Mutations in a nanobody directed at a Virgisporangium EFTu-like domain

The target was the translation elongation factor EFTu-like domain-containing protein from Virgisporangium, possibly a single domain of it.

Target sequence: MRGDHAAIVVGVGLFKRRSQELFSIPEPAAPQSAGFRLVVSDVFVIAQRGTVVTGTVEAGVLAMGARVTIERAGRPPLTAEVAAIEMVRRTVRSAAAGDSIGLLFKGLARGEVTAGDVVRT

Starting nanobody (VHH), numbered sequentially along the chain: QVQLVESGGGSVQAGGSLRLSCAASGYTSSLYGMGWFRQAPGKEREGVAALDTRDGTTYYADSVKGRFTVSLDNAKNTVYLQMNSLKPEDTALYYCAATGDPETPLVFKEGFDYWGQGTQVTVSA

Computed backbone of the complex, before any changes:
Amino acid sequence: MRGDHAAIVVGVGLFKRRSQELFSIPEPAAPQSAGFRLVVSDVFVIAQRGTVVTGTVEAGVLAMGARVTIERAGRPPLTAEVAAIEMVRRTVRSAAAGDSIGLLFKGLARGEVTAGDVVRT
Amino acid sequence: QVQLVESGGGSVQAGGSLRLSCAASGYTSSLYGMGWFRQAPGKEREGVAALDTRDGTTYYADSVKGRFTVSLDNAKNTVYLQMNSLKPEDTALYYCAATGDPETPLVFKEGFDYWGQGTQVTVSA
């Protein structure tokens, strides 16, 4: 019932035991096949909080507080810090392949990210 | 149980404005979020705007921010979507949605428990 809103929570997909199964996280920026990858489905602006992107994690794992690269068609990639990871009905501390999540970024300006952009480490 | 009834849809030329309304009835004291989604033919339903009924925090799709405003009249249990500077790409069936889960982030359509029937908005060039 209670989620810790923007706080660190270990994430679980609908029927997955994430923290026990998946996470020996490789180096975030390394060219390892298990690096985090998410294609942005939607972008939301939350008043006085910032920008949230949604999507399903394709690969790898992401922890709250990580810095990510956002690859953008026709524009230089940018770096952003993950301030919170949200799932339906709970806040989580990390997310892995198969999870449908929202990512809140620190200081990311409106218009910097669009659907189809790729968030990765 | 909650029922949602949308109204205010219609046809307008690009640059025009419309105001959608969604009246909630039933056990509305259980609602923690209300918002608007839309679906154009051949596309997936997408979030447009939502409002946390407890603290008034608003959520907007980046594509509508600055043009659309979501608001709530608690006395009437009615959420509104003021749509200004409408574009042809805003053409869609607009659905009101609501959730009784205080932990659900309002960016996820899967977290909304109650849905209206939809009201059509058509924006001509």

All structures and binding effects here are model predictions, and experiments might show otherwise.

The first candidate carried leucine in place of Phe108, a CDR3 residue of the binder that rested against target residues Glu86, Met87, Val88, Ile101 and Gly102. The predicted effect on binding was unfavorable relative to the starting design. No reliable bound arrangement emerged. Leucine is hydrophobic but smaller and not flat, so it probably could not cover this patch as the ring had.

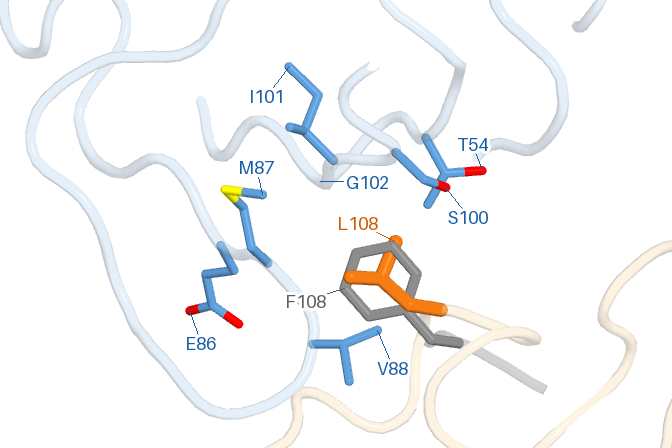
Leucine in place of Phe108 near target Glu86, Met87, Val88 and Ile101, with the old side chain gray, the new one orange and target residues blue. Dashes in these pictures mark polar contacts in a single prediction; some don't hold up in repeat predictions, and the text doesn't count them.

The starting design thus remained the current lead, and the next candidate had aspartate in place of Thr104, a CDR3 residue that only grazed target Arg89. This binder underperformed the lead in predicted binding, and its position on the target was uncertain. Although an acid might seem a natural partner for arginine, it may have crowded negative charge into a loop already holding Asp101 and Glu103.

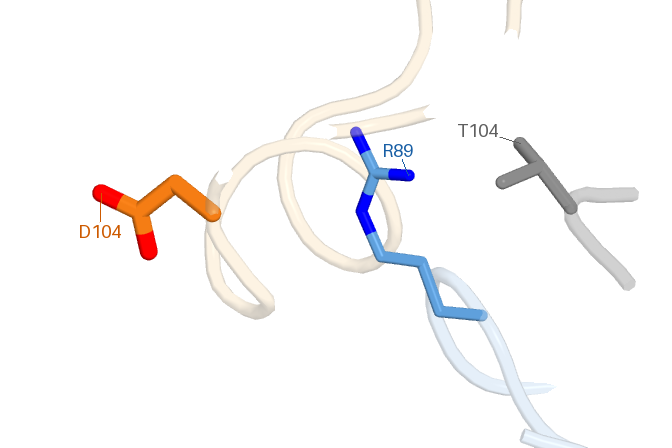
Aspartate in place of Thr104, with target Arg89.

Valine was then put in place of CDR3 residue Glu110, which lay against target Val88. The mutant was expected to bind less avidly than the current lead. It could not be placed with confidence, so pairing one valine with another brought no evident benefit. Glutamate may have supplied reach or a polar end that the loop needed.

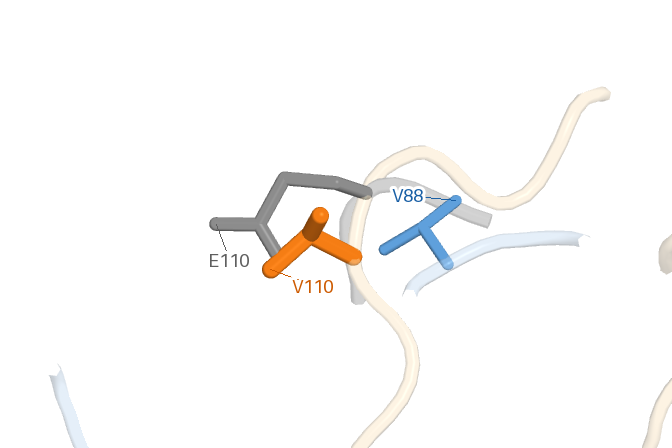
Valine in place of Glu110, with target Val88.

Another candidate had arginine in place of Asp101, a CDR3 residue that contacted target Arg89 and formed a salt bridge with it. This binder was predicted to engage the target less tightly than the current lead, and no dependable complex was obtained. Reversing the charge presumably turned an attraction to Arg89 into a repulsion.

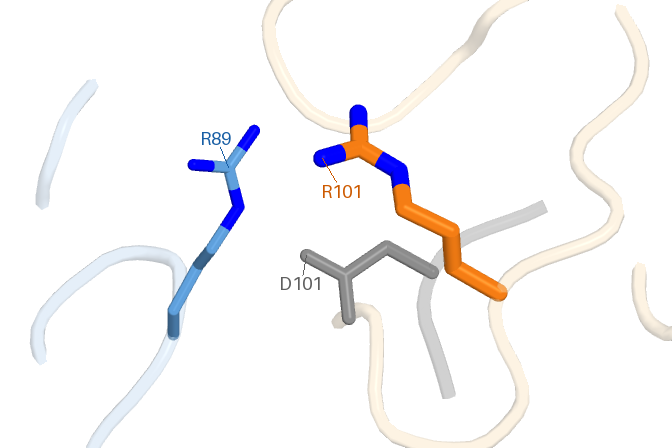
Arginine in place of Asp101, with target Arg89.

Position 108 was revisited with tryptophan in place of the binder's phenylalanine, which covered target Glu86 to Val88, Ile101 and Gly102. With this mutation, predicted affinity held roughly steady, and the lead was unchanged. Tryptophan kept those contacts and also reached target Thr54, which the binder's Val107 ceased to touch, while binder Asp62 gained a salt bridge to target Arg110. The patch apparently accepted a larger aromatic ring without rewarding it.

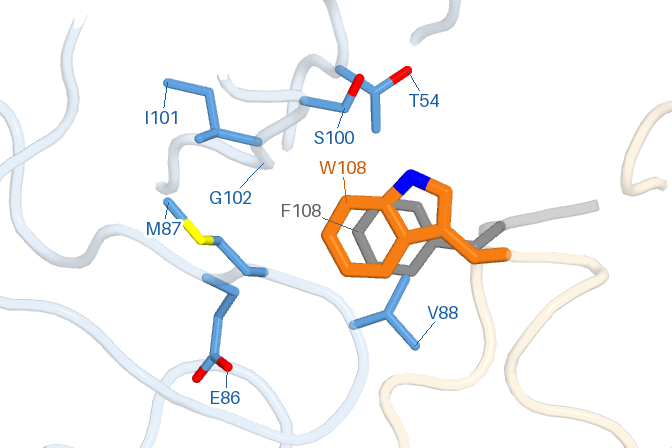
Tryptophan in place of Phe108, with target Thr54, Glu86, Met87, Val88 and Ile101.

Leucine was next placed at CDR3 position 113, where aspartate also formed a salt bridge with target Arg89. The change hurt predicted binding compared with the current lead and left the binding mode unresolved. Leucine cannot pair with a charge, so the result suggested that Arg89 was best served by keeping both Asp101 and Asp113 of the binder.

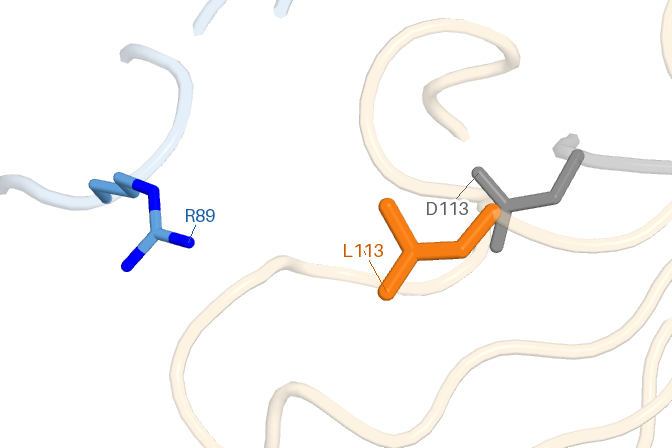
Leucine in place of Asp113, with target Arg89.

The following candidate carried valine in place of Glu103, a CDR3 residue that touched Met1 at the target's amino terminus. The computed verdict on binding was favorable, and this candidate became the current lead. Val103 lay against target Arg89 instead of Met1. The glutamate had made no salt bridge, so exchanging it for a shorter, uncharged residue may have cost little and let the loop settle beside Arg89.

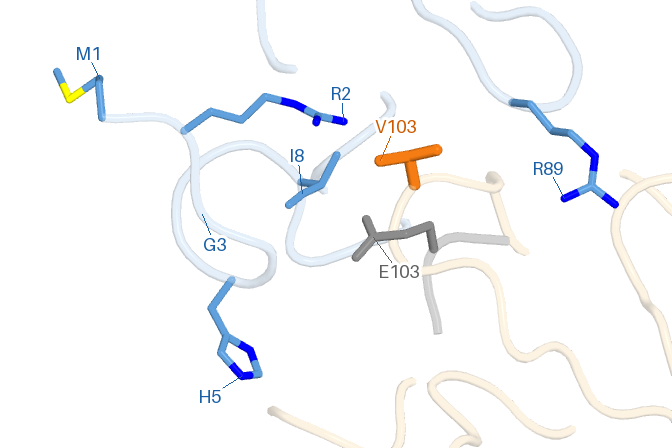
Valine in place of Glu103, with target Met1, Arg2, Ile8 and Arg89.

With Val103 carried forward, alanine was introduced in place of Leu106, a CDR3 residue with no persistent target contact. This binder fell far short of the current lead in predicted binding, and no trustworthy placement was found. Target contacts did not explain the loss. The leucine may have supported the loop from within, positioning its neighbors Val107 and Phe108.

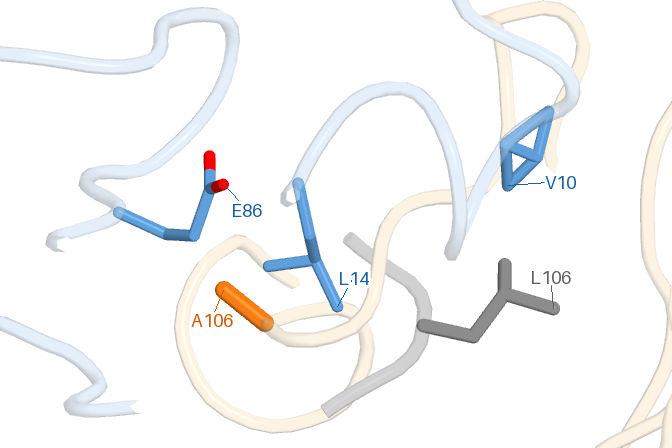
Alanine in place of Leu106, with target Val10, Leu14 and Glu86.

In CDR2, glutamine was tested in place of the binder's Arg54, which likewise made no lasting contact with the target. The mutant was expected to bind less avidly than the current lead. Glutamine made no regular contact either, so the interface offered no direct explanation, although an effect on overall charge or loop shape was possible.

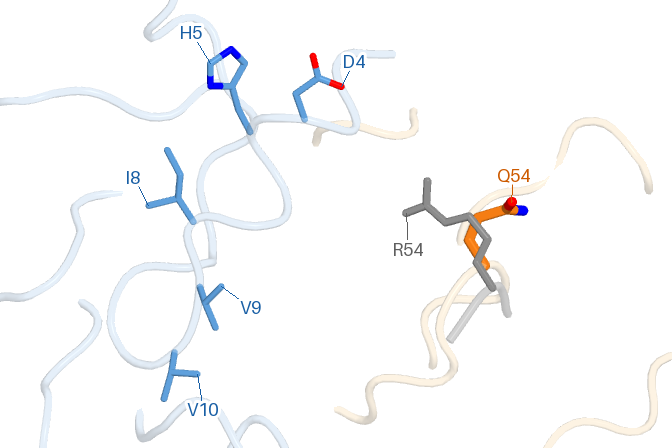
Glutamine in place of Arg54, with target Asp4, His5, Ile8, Val9 and Val10.

A further candidate had proline in place of Phe108, whose ring in the current lead contacted target Glu86, Met87, Val88 and Ile101. This binder was predicted to engage the target much less tightly than the lead, and its bound orientation was indeterminate. Proline removes the broad aromatic face and also restricts the backbone, either of which could have disrupted this part of CDR3.

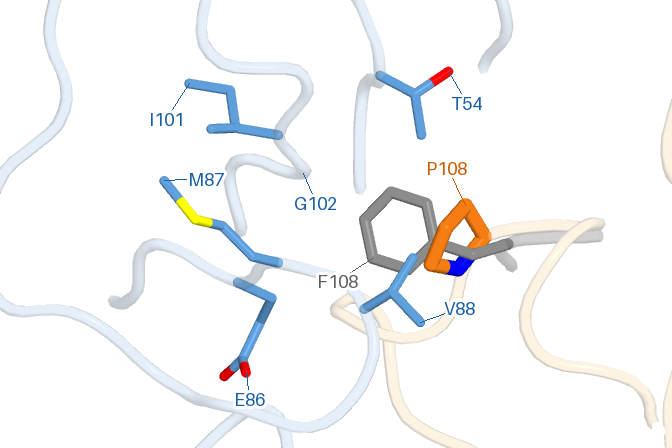
Proline in place of Phe108, with target Glu86, Met87, Val88 and Ile101.

Isoleucine was also tried in place of Phe108, against the same target patch. With this mutation, computed affinity fell far below that of the current lead, again without a credible complex. Together with the leucine and tryptophan results, this suggested that hydrophobicity alone was insufficient and that the site preferred a flat ring. Branching next to the backbone may have been a further handicap.

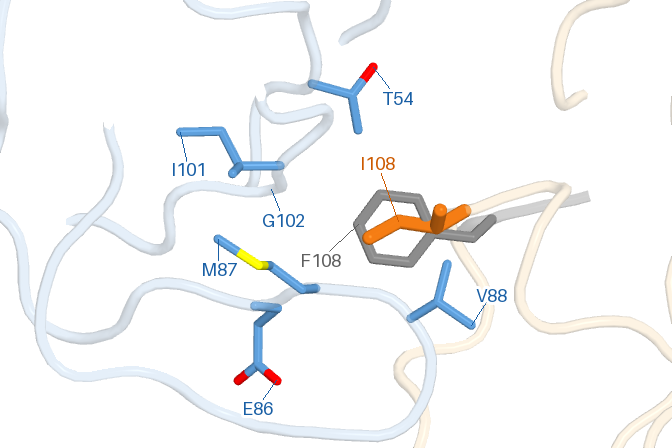
Isoleucine in place of Phe108, with target Thr54, Glu86, Met87, Val88 and Ile101.

Asparagine was then put in place of the binder's Val103, which rested on target Arg89. The change was about neutral for predicted binding, and the current lead kept its valine. Asn103 only brushed Arg89. Because a polar amide served about as well as valine, the earlier gain probably owed more to removing the long, charged glutamate than to hydrophobic packing.

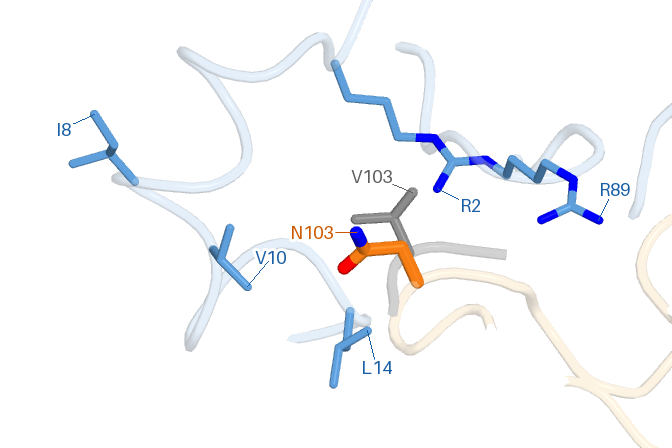
Asparagine in place of Val103, with target Arg2, Ile8, Val10, Leu14 and Arg89.

The next candidate carried tyrosine in place of Phe108, the binder ring lying over target Glu86, Met87, Val88 and Ile101. The predicted effect on binding was unfavorable relative to the current lead. Tyr108 hydrogen-bonded to the backbone of target Glu86 and Gly102 and still touched Val88 and Ile101, but no longer packed against Glu86 or Met87. Accommodating the hydroxyl may have shifted the ring and cost more than the new bonds returned.

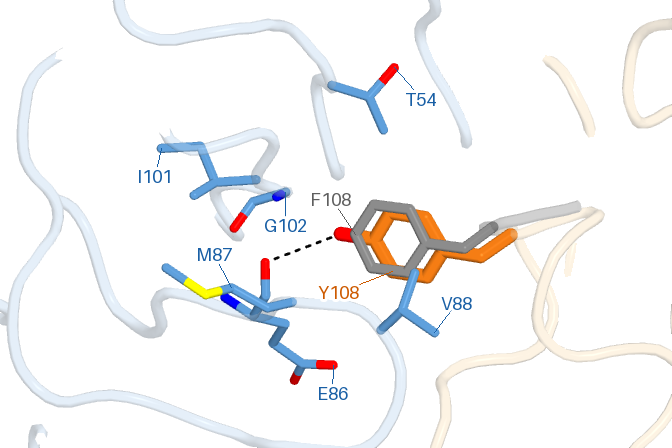
Tyrosine in place of Phe108, with target Glu86, Met87, Val88, Ile101 and Gly102.

Aspartate was next introduced in place of Tyr59, a CDR2 residue that leaned on target Ile46. This binder greatly underperformed the current lead in predicted binding and had no well-defined position on the target. A short, charged side chain is a poor partner for isoleucine. It may also have disturbed the flanking binder residues Thr58 and Tyr60, whose backbones hydrogen-bonded to those of target Ala47 and Val45, respectively.

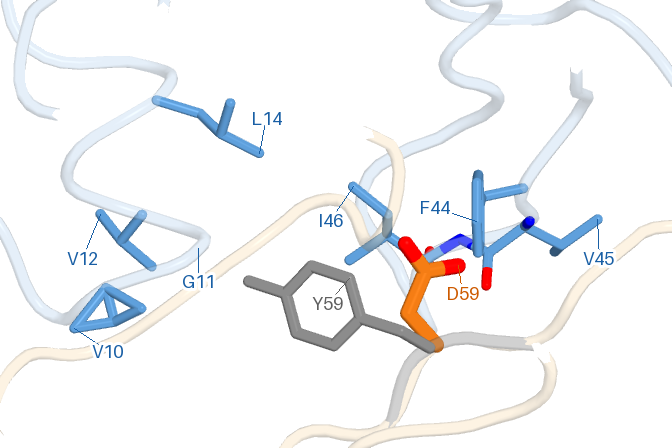
Aspartate in place of Tyr59, with target Phe44, Val45 and Ile46.

Tyrosine was then placed at CDR3 position 107, where valine contacted target Phe44 and Thr54. The mutant was expected to bind far more avidly than the current lead, and replaced it. Tyr107 retained those contacts, extended to target Ile46, Val52, Glu86 and Gly102, and hydrogen-bonded to Glu86. The ring probably filled a largely hydrophobic strand surface that valine had only partly covered, with a polar partner within reach of its hydroxyl.

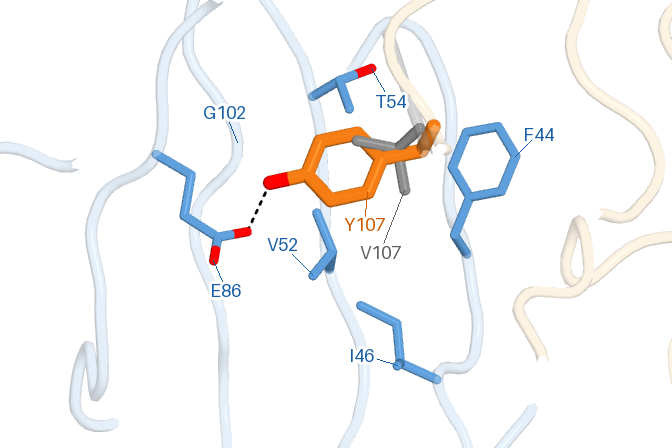
Tyrosine in place of Val107, with target Phe44, Ile46, Val52, Thr54, Glu86 and Gly102.

In the lead now containing Val103 and Tyr107, methionine was put in place of Glu110, the binder residue beside target Val88. This binder was predicted to engage the target much less tightly than the lead, and no convincing complex resulted. Since both a short and a long hydrophobic replacement had fared poorly, glutamate's charge or polarity seemed to matter more than its length, though the Val88 contact did not reveal why.

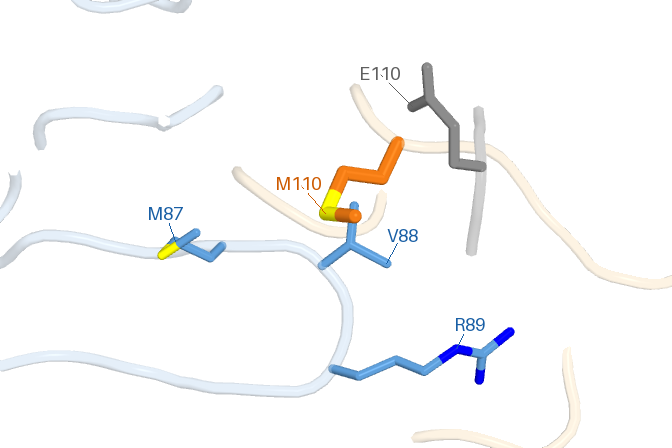
Methionine in place of Glu110, with target Met87, Val88 and Arg89.

Histidine was introduced in place of Pro105, a CDR3 residue that sat against target Glu86. With this mutation, predicted affinity rose above that of the current lead, and the histidine was retained. His105 still packed against Glu86 and hydrogen-bonded to it, to target Thr91 and to the backbone of target Arg90. It also formed a backbone-to-backbone bond with target Val88. Unlike proline, histidine offers a backbone NH and a polar ring, which likely suited this polar edge.

The surrounding loop adjusted as well. Binder Thr104 lost its contact with target Val88 and traded a bond to the Arg89 backbone for another hydrogen bond to that residue. The backbone of binder Gly111 gained a bond to Arg89, while Tyr107 stopped packing against Glu86 but kept its hydrogen bond.

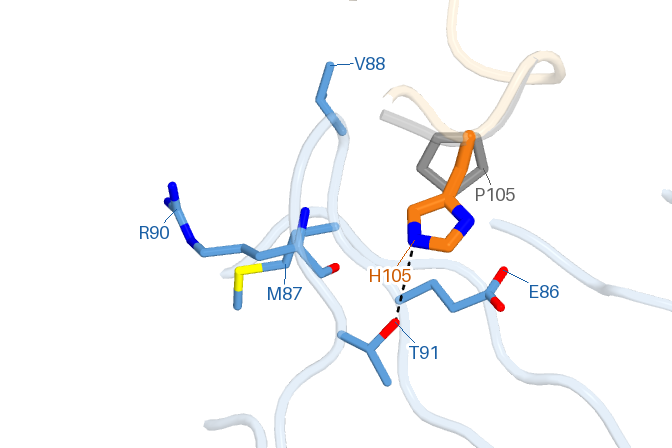
Histidine in place of Pro105, with target Glu86, Val88, Arg90 and Thr91.

The best design overall combined Val103, His105 and Tyr107, all in CDR3. It was predicted to bind far better than the starting nanobody, and its interface was modelled with confidence.

Final sequence: QVQLVESGGGSVQAGGSLRLSCAASGYTSSLYGMGWFRQAPGKEREGVAALDTRDGTTYYADSVKGRFTVSLDNAKNTVYLQMNSLKPEDTALYYCAATGDPVTHLYFKEGFDYWGQGTQVTVSA

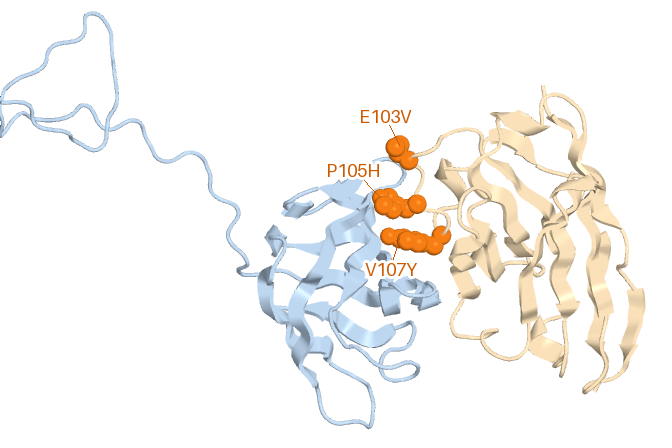
The whole final complex, with the target pale blue, the binder pale orange and the side chains that differ from the start as orange spheres.

Overall, the predictions favored a binder that laid aromatic CDR3 residues on the target's strands and met the adjoining loop with polar ones. Tyrosine at binder position 107 suited the surface around target Phe44, Ile46, Val52 and Thr54, while position 108 needed phenylalanine or tryptophan over target Glu86 to Val88 and Ile101. Histidine at 105 supplied hydrogen bonds around target Glu86 and Thr91. Target Arg89 was best met by aspartates at 101 and 113, with a compact, uncharged residue at 103. A second anchor came from backbone pairing of binder Thr58, Tyr60 and Asp62 with target Ala47, Val45 and Val43, with Tyr59 covering target Ile46.

The predictions disfavored aliphatic residues, proline or tyrosine at binder position 108, aspartate at 59 or 104, hydrophobic replacements for Glu110, and loss of either salt bridge to target Arg89. They also favored keeping the binder's Leu106 and Arg54, even though neither consistently touched the target.